# Fitting a nanobody to RuvA

The surface at issue was a mostly helical patch on RuvA, a subunit of the Holliday junction branch migration complex from Chlamydia trachomatis serovar L2. It mixed nonpolar side chains with polar and charged ones.

The target sequence: MYEYIKGTLTHIDGSYVVIESFGIGYAIMLSERFLVDLRAFMHQEVLIYVHSVIRETEHVLYGFSSRAERECFRLLISFSGIGPKTGLSILNMFPLQELCSIARLENVKAIASVPGIGKKTAEKLMVDLKQKLPTLMPLYLEEPVVPSSTANSSFKEGIGALMNLGFSRLAADRMMTEAVKELSEEASVAELLPIALRKS

The starting nanobody: QVQLQESGGGLVQPGGSLRLSCAASGFTIRRNEMYWVRQAPEKGLEWVSTISANGSKTYYKDSVKGRFTVSRDNAKNTLYLQMNSLKPEDAAQYYCATLSSYRPGKIYRGQGTQVTVSS

Structure prediction before any mutation:
């Protein structure tokens, strides 16, 4: 079972992308909104969180920009009458925060507007969304980059990012060293960079 | 193409105000923490402000705290910096920046907008 796939974006189709990792091209089904976001990163390294659906005649990877989105997708498809295609349609139409607002306000009409969802299904889904979706809210605020294989990898990436922003190598090294001391060597670039910037 | 474009700089007298904008294209900023940094002539680059992805948390360099306000409009894909009570030491090239959500370690920065403070 794959948690994520990190590799080079080599192909974009109308419903999927191909990520090449270690000589293997993985076809990953995405929402239309996520496909649009990825077009700017053709031939660049990307990381996509995945959910596998295995059937006797199919093995399909569904891809997400975050663990929070993937867990929301897993919640959505756990409901009777909601399959992976419909789950992607919901996430294509509604970002997680908007979906939370829809659930809080009991806007059944908004859910029923999703292709593949009728009024009765939307009413049933609303009951469960209102109760269960808030439990995913902490995951919204956490965009964990997959832990790099070493702390040196995150440190090196942070130095590169700061230099690319315009800091000298000496300044970037000091800023990242101080950030690691404040957090830890296991912190991601995304966690380290805001701290490092304040040490400028 | 992924781009950040700053605007709103100019010449202002001490004590004056300016509002900078940073328009993003080729990606949406709603999942990104956004930064303002600046560089004065003969000085290093320095951090000015940070705003969280949903806008709920803001952070400021001590020397601008209380005078500058960072904000964002995710629907317009735009970041703002309201600068009040401007001082000569605030004169600099101002850049917006963000860490890529999809490329590990990649940071995007605009070309900047010039703020000049003179009597």
């Amino acid at each position: 079972m794959y948690e994520y796939i990190k590799g080079t974006l080599t192909h974009i189709d109308g419903s999927y992308v191909v990520i090449e990792s270690f000589g293997i091209g993985y076809a990953i089904m995405l929402s239309e909104r996520f496909l649009v976001d990825l077009r700017a990163f053709m031939h660049q390294e990307v990381l996509i969180y995945v959910h596998s659906v295995i059937r006797e005649t199919e093995h399909v990877l569904y891809g997400f920009s975050s663990r929070a989105e993937r867990e929301c997708f897993r919640l959505l498809i756990s409901f009777s009458g909601i399959g992976p295609k419909t789950g992607l349609s919901i996430l294509n139409m509604f970002p997680l925060q908007e979906l939370c607002s829809i659930a809080r306000l009991e806007n059944v009409k908004a859910i029923a507007s999703v292709p593949g969802i009728g009024k009765k299904t939307a009413e049933k889904l609303m009951v469960d969304l209102k109760q269960k979706l808030p439990t995913l809210m902490p995951l919204y605020l956490e965009e964990p980059v997959v832990p790099s294989s070493t702390a040196n990898s995150s440190f090196k990436e942070g130095i590169g990012a700061l230099m690319n922003l315009g800091f000298s190598r000496l300044a970037a090294d000091r800023m990242m060293t101080e950030a690691v001391k404040e957090l830890s060597e296991e912190a991601s670039v995304a966690e380290l960079l805001p701290i490092a910037l304040r040490k400028s | 193409q992924v781009q950040l474009q700053e605007s709103g700089g100019g010449l202002v007298q001490p004590g004056g105000s300016l509002r900078l904008s940073c328009a993003a294209s080729g990606f949406t900023i709603r999942r990104n923490e956004m930064y303002w940094v600046r560089q004065a002539p003969e000085k290093g680059l320095e951090w000015v402000s940070t705003i969280s992805a949903n806008g709920s948390k803001t952070y400021y360099k001590d020397s601008v705290k209380g005078r500058f306000t960072v904000s964002r409009d995710n629907a317009k894909n735009t970041l703002y910096l309201q600068m009040n009570s401007l001082k000569p030491e605030d004169a600099a090239q101002y850049y917006c920046a963000t860490l890529s959500s999809y490329r590990p370690g990649k940071i995007y920065r605009g070309q900047g907008t010039q703020v000049t403070v003179s009597s």

All structures and outcomes here came from computation, so they were plausible predictions that no experiment had checked. Numbering ran sequentially along each chain, without an antibody scheme. Each trial edited the best design so far, called the parent.

## Around the binding loops

Trial 1 made N54K in CDR2 and K106N in CDR3. The starting nanobody had no reliable placement on RuvA, so neither old residue had a known partner. The variant ranked lower and was dropped. It could not be placed either, leaving no contacts to explain the result.

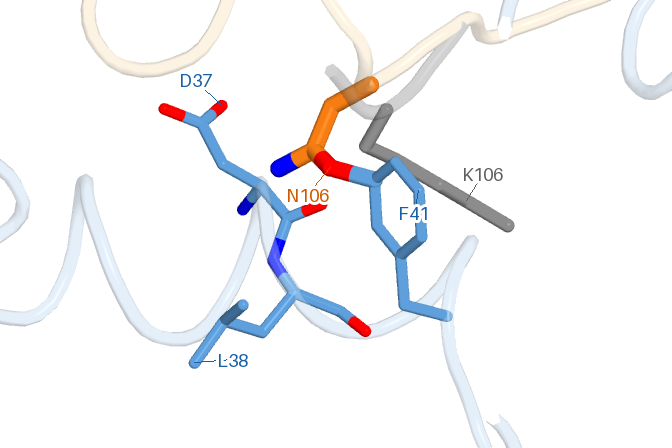
K106N with target Asp37, Leu38 and Phe41; close-ups show the old side chain in gray, the new in orange and target residues in blue. In every panel, a dashed line is a polar contact in that particular model; only those that persist from model to model count as bonds in the text.

Trial 2 paired R30E in CDR1 with N54T, again at positions without known partners. It ranked about level with the parent, which stayed. Even with a charge reversed, the binding geometry remained unresolved.

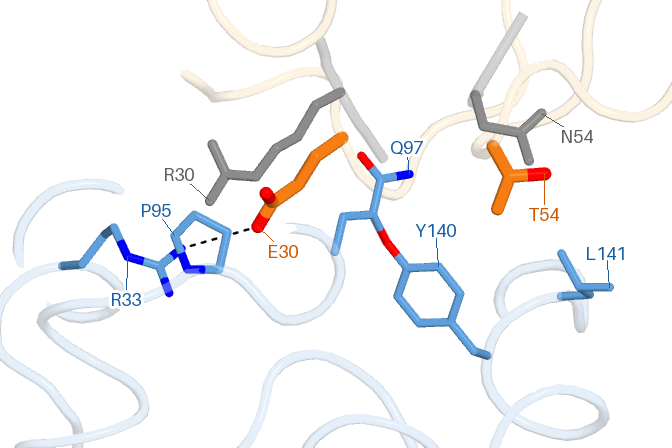
R30E and N54T with target Arg33, Pro95, Gln97, Tyr140 and Leu141.

## CDR3 and the helical patch

Trial 3 combined M34L in CDR1 with L99W, G105S and I107A in CDR3, none of whose old residues had assignable contacts. Predicted affinity increased greatly, and this design became the parent.

The nanobody now had a defined position. Its Trp99 lay against target Ala161, Leu162, Leu165, Leu193 and Leu197, and hydrogen-bonded to the Ala161 backbone. Binder Ser105 hydrogen-bonded to target Glu157, binder Ala107 met target Asn164 and Leu165, and binder Leu34 made no lasting contact. Tryptophan plausibly suited this site because its broad ring can cover leucines while its NH bonds to a carbonyl, but the four edits shared the credit.

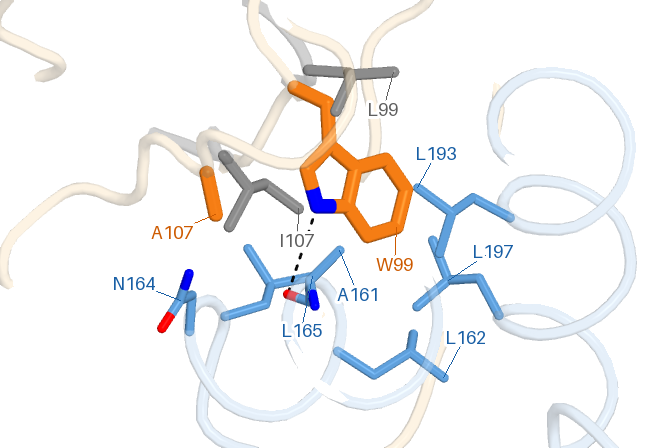
L99W and I107A with target Ala161, Leu162, Asn164, Leu165, Leu193 and Leu197.

Trial 4 made R31H, Y35I, P104V and S105H. In the parent, Arg31 had no regular partner, while Tyr35, Pro104 and Ser105 touched target Leu197, Val189 and Glu157, respectively. Predicted affinity hardly moved, and the parent was kept.

The nanobody shifted. Its His105 kept the bond to target Glu157 and added packing, and its Val104 reached target Val145 through Pro147. However, its Ile35 only grazed the surface, and its Tyr59 and Arg109 lost interactions. Gains and losses may have cancelled.

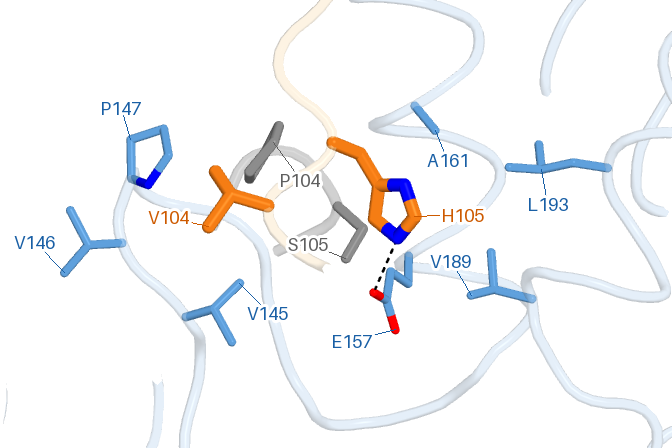
S105H and P104V with target Val145, Val146, Pro147, Glu157, Ala161 and Val189.

Trial 5 introduced Y35M and A97W, where the old side chains rested on target Leu197 and Leu165, respectively. By the model, the variant was far less likely to bind, and it was discarded. No dependable placement remained. A tryptophan may have been too large for the alanine's space, though losing the tyrosine could also have mattered.

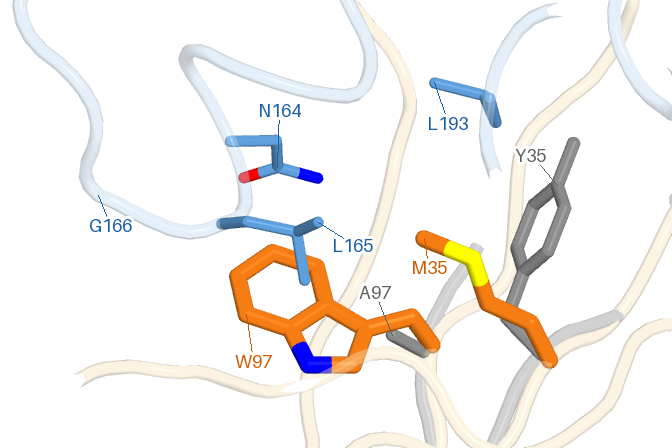
Y35M and A97W with target Asn164, Leu165, Gly166 and Leu193.

## CDR1 and the flanks of CDR3

Trial 6 made R31Y and S101L, replacing two residues without stable target contacts. The modelled interface improved, and both edits were carried forward. Binder Tyr31 hydrogen-bonded to target Glu32, binder Leu101 leaned on target Arg33, and the backbone of binder Ala107 gained a hydrogen bond to target Asn164. The wider footprint probably helped, although neither edit was tested alone.

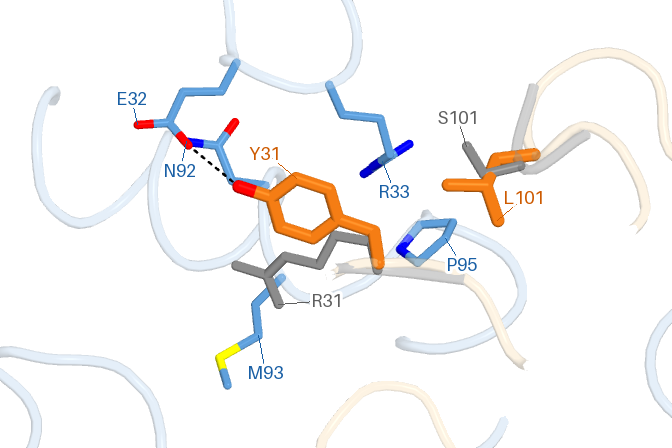
R31Y and S101L with target Glu32, Arg33, Asn92, Met93 and Pro95.

Trial 7 tried Y31L and Y35V, exchanging the tyrosines that bonded to target Glu32 and covered target Leu197. Predicted affinity decreased, so the parent stood. Binder Leu31 touched target Glu32 and Arg33 without a hydrogen bond, and binder Val35 scarcely reached Leu197. Despite some new contacts, binder Trp99 lost its hold on target Ala161 and Leu162. The tyrosines may have helped keep the tryptophan seated.

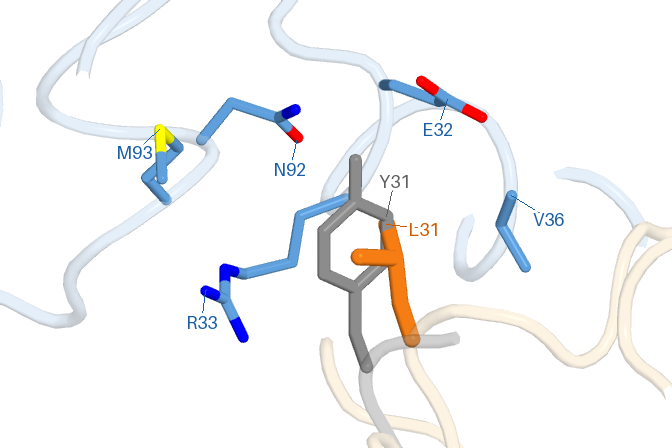
Y31L with target Glu32, Arg33, Val36, Asn92 and Met93.

Trial 8 made Y102E and S105Y. Binder Tyr102 had lain against target Arg33, Phe34 and Asp37, hydrogen-bonding to the Phe34 backbone, while binder Ser105 touched target Ala161. The variant ranked slightly higher and became the parent.

The nanobody repositioned, leaving its Tyr31, Leu101 and Glu102 without steady partners. Its Tyr105 settled on target Val189 and Leu193, and its Arg103 formed a salt bridge with target Glu157. Trading one set of contacts for another could explain why the gain was small.

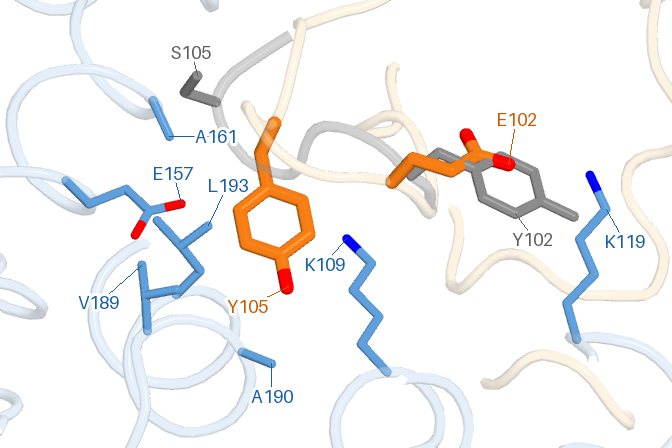
S105Y and Y102E with target residues including Glu157, Ala161, Val189, Ala190 and Leu193.

## The leucine cluster and its rim

Trial 9 combined S52F, K57Q, R103Q and Y105F. The two CDR2 residues had no persistent contacts, whereas binder Arg103 paired with target Glu157 and binder Tyr105 covered target Val189 and Leu193. The modelled interface deteriorated sharply, and the edits were dropped. The nanobody could no longer be placed with confidence. Losing the salt bridge was one plausible cause among four simultaneous changes.

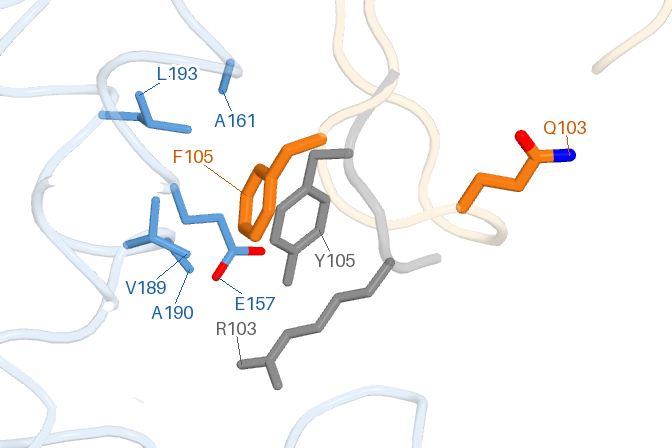
Y105F and R103Q with target Glu157, Ala161, Val189, Ala190 and Leu193.

Trial 10 made T28S and W99L. Binder Thr28 had no regular partner, while Trp99 spanned the target's leucine cluster and bonded to its Ala161 backbone. Predicted affinity decreased steeply, and the parent remained. In a shifted complex, binder Ser28 was still free and Leu99 touched only target Leu193. Leucine, though hydrophobic, lacked the ring's reach and hydrogen-bond donor, which probably accounted for much of the loss.

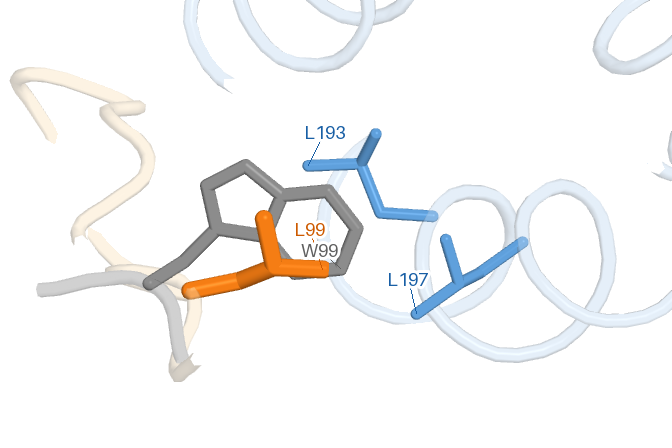
W99L with target Leu193 and Leu197.

Trial 11 brought A97Y, S100Y, L101D and Y105V. The parent's Ala97 touched target Leu165, its Tyr105 covered target Val189 and Leu193, and the other two had no firm contacts. This variant ranked far lower and was set aside. With no trustworthy placement, the cause was uncertain, but as in trial 5, a large ring at binder position 97 may have crowded the interface.

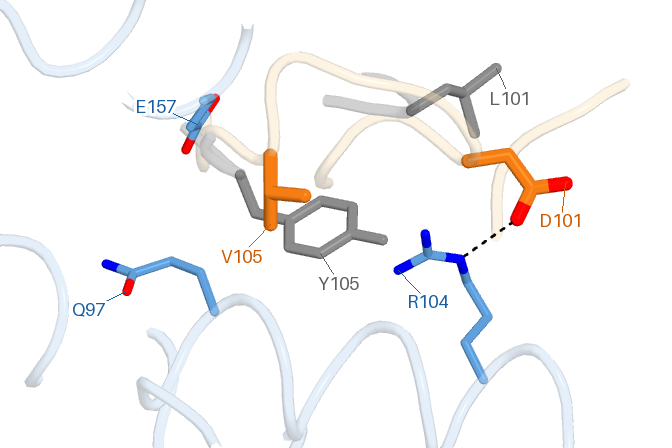
Y105V and L101D with target Gln97, Arg104 and Glu157.

Trial 12 tested W99F and L101Y, changing the tryptophan on the target's leucine cluster and an unengaged binder leucine. The model judged binding less likely, and the parent was retained. The nanobody moved, with its Phe99 on target Ala161, Leu165 and Leu193 and its Tyr101 on target Ala190. Phenylalanine preserved some packing but could not make the hydrogen bond, suggesting that an aromatic ring alone did not replace tryptophan.

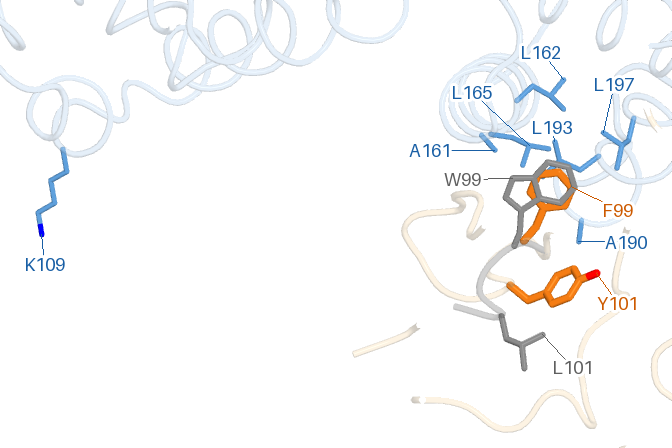
W99F and L101Y with target Ala161, Leu162, Leu165, Ala190, Leu193 and Leu197.

## The polar edges

Trial 13 made S56Y and S100Q, at two serines with no consistent partners. The ranking was essentially unchanged, and neither edit was kept. Binder Tyr56 stayed free, while binder Gln100 hydrogen-bonded to target Gln44 and some packing appeared elsewhere. The added contacts brought no evident benefit, perhaps partly because an exposed hydrogen bond merely replaces one with water.

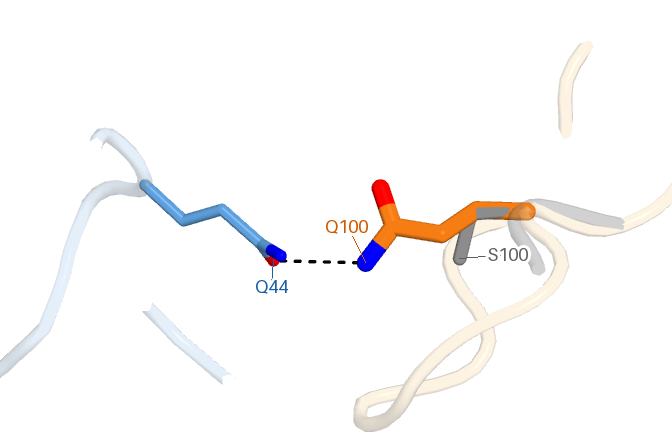
S100Q with target Gln44.

Trial 14 made Y31E and R103K, where binder Tyr31 lacked a steady partner and binder Arg103 paired with target Glu157. Predicted affinity held about level, and the parent stayed. Binder Glu31 was also unengaged, and Lys103 preserved the salt bridge, suggesting that either positive side chain could serve.

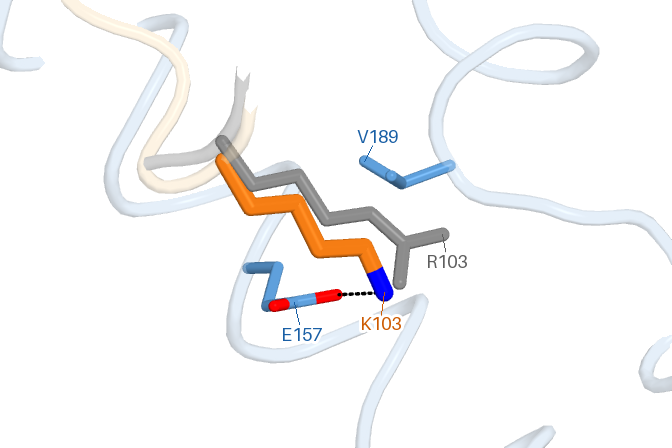
R103K with target Glu157 and Val189.

## The whole interface

The best design came from trial 8 and carried R31Y, M34L, L99W, S101L, Y102E, G105Y and I107A relative to the start. It ranked far higher than the starting nanobody, with moderate confidence in its modelled interface.

Its sequence: QVQLQESGGGLVQPGGSLRLSCAASGFTIRYNELYWVRQAPEKGLEWVSTISANGSKTYYKDSVKGRFTVSRDNAKNTLYLQMNSLKPEDAAQYYCATWSLERPYKAYRGQGTQVTVSS

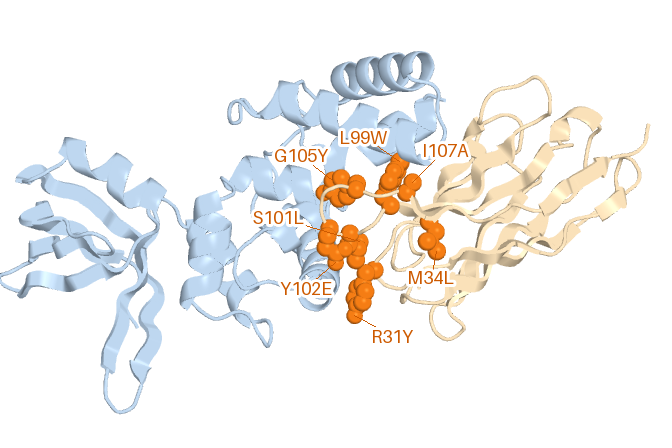
The final complex, with the target in pale blue, the binder in pale orange and side chains that differ from the start as orange spheres.

The predictions favored a binder that covered the target's leucine cluster and met the polar groups around it. At the center was binder Trp99, offering broad packing and a hydrogen bond to the target's Ala161 backbone. Binder Tyr35 covered target Leu197, and arginine or lysine at binder position 103 paired with target Glu157. Binder Tyr105 covered target Val189 and Leu193, although serine and histidine had also been accommodated there.

Small alanines at binder positions 97 and 107 fitted against target Leu165. The binder's Leu45, Trp47, Tyr59 and Arg109, never edited, completed the footprint.

The predictions disfavored designs with a smaller residue at position 99, a bulky ring at 97 or no positive charge at 103, and no design that replaced Tyr35 ranked higher. Each of these changes came with other edits, so the warnings remained inferences.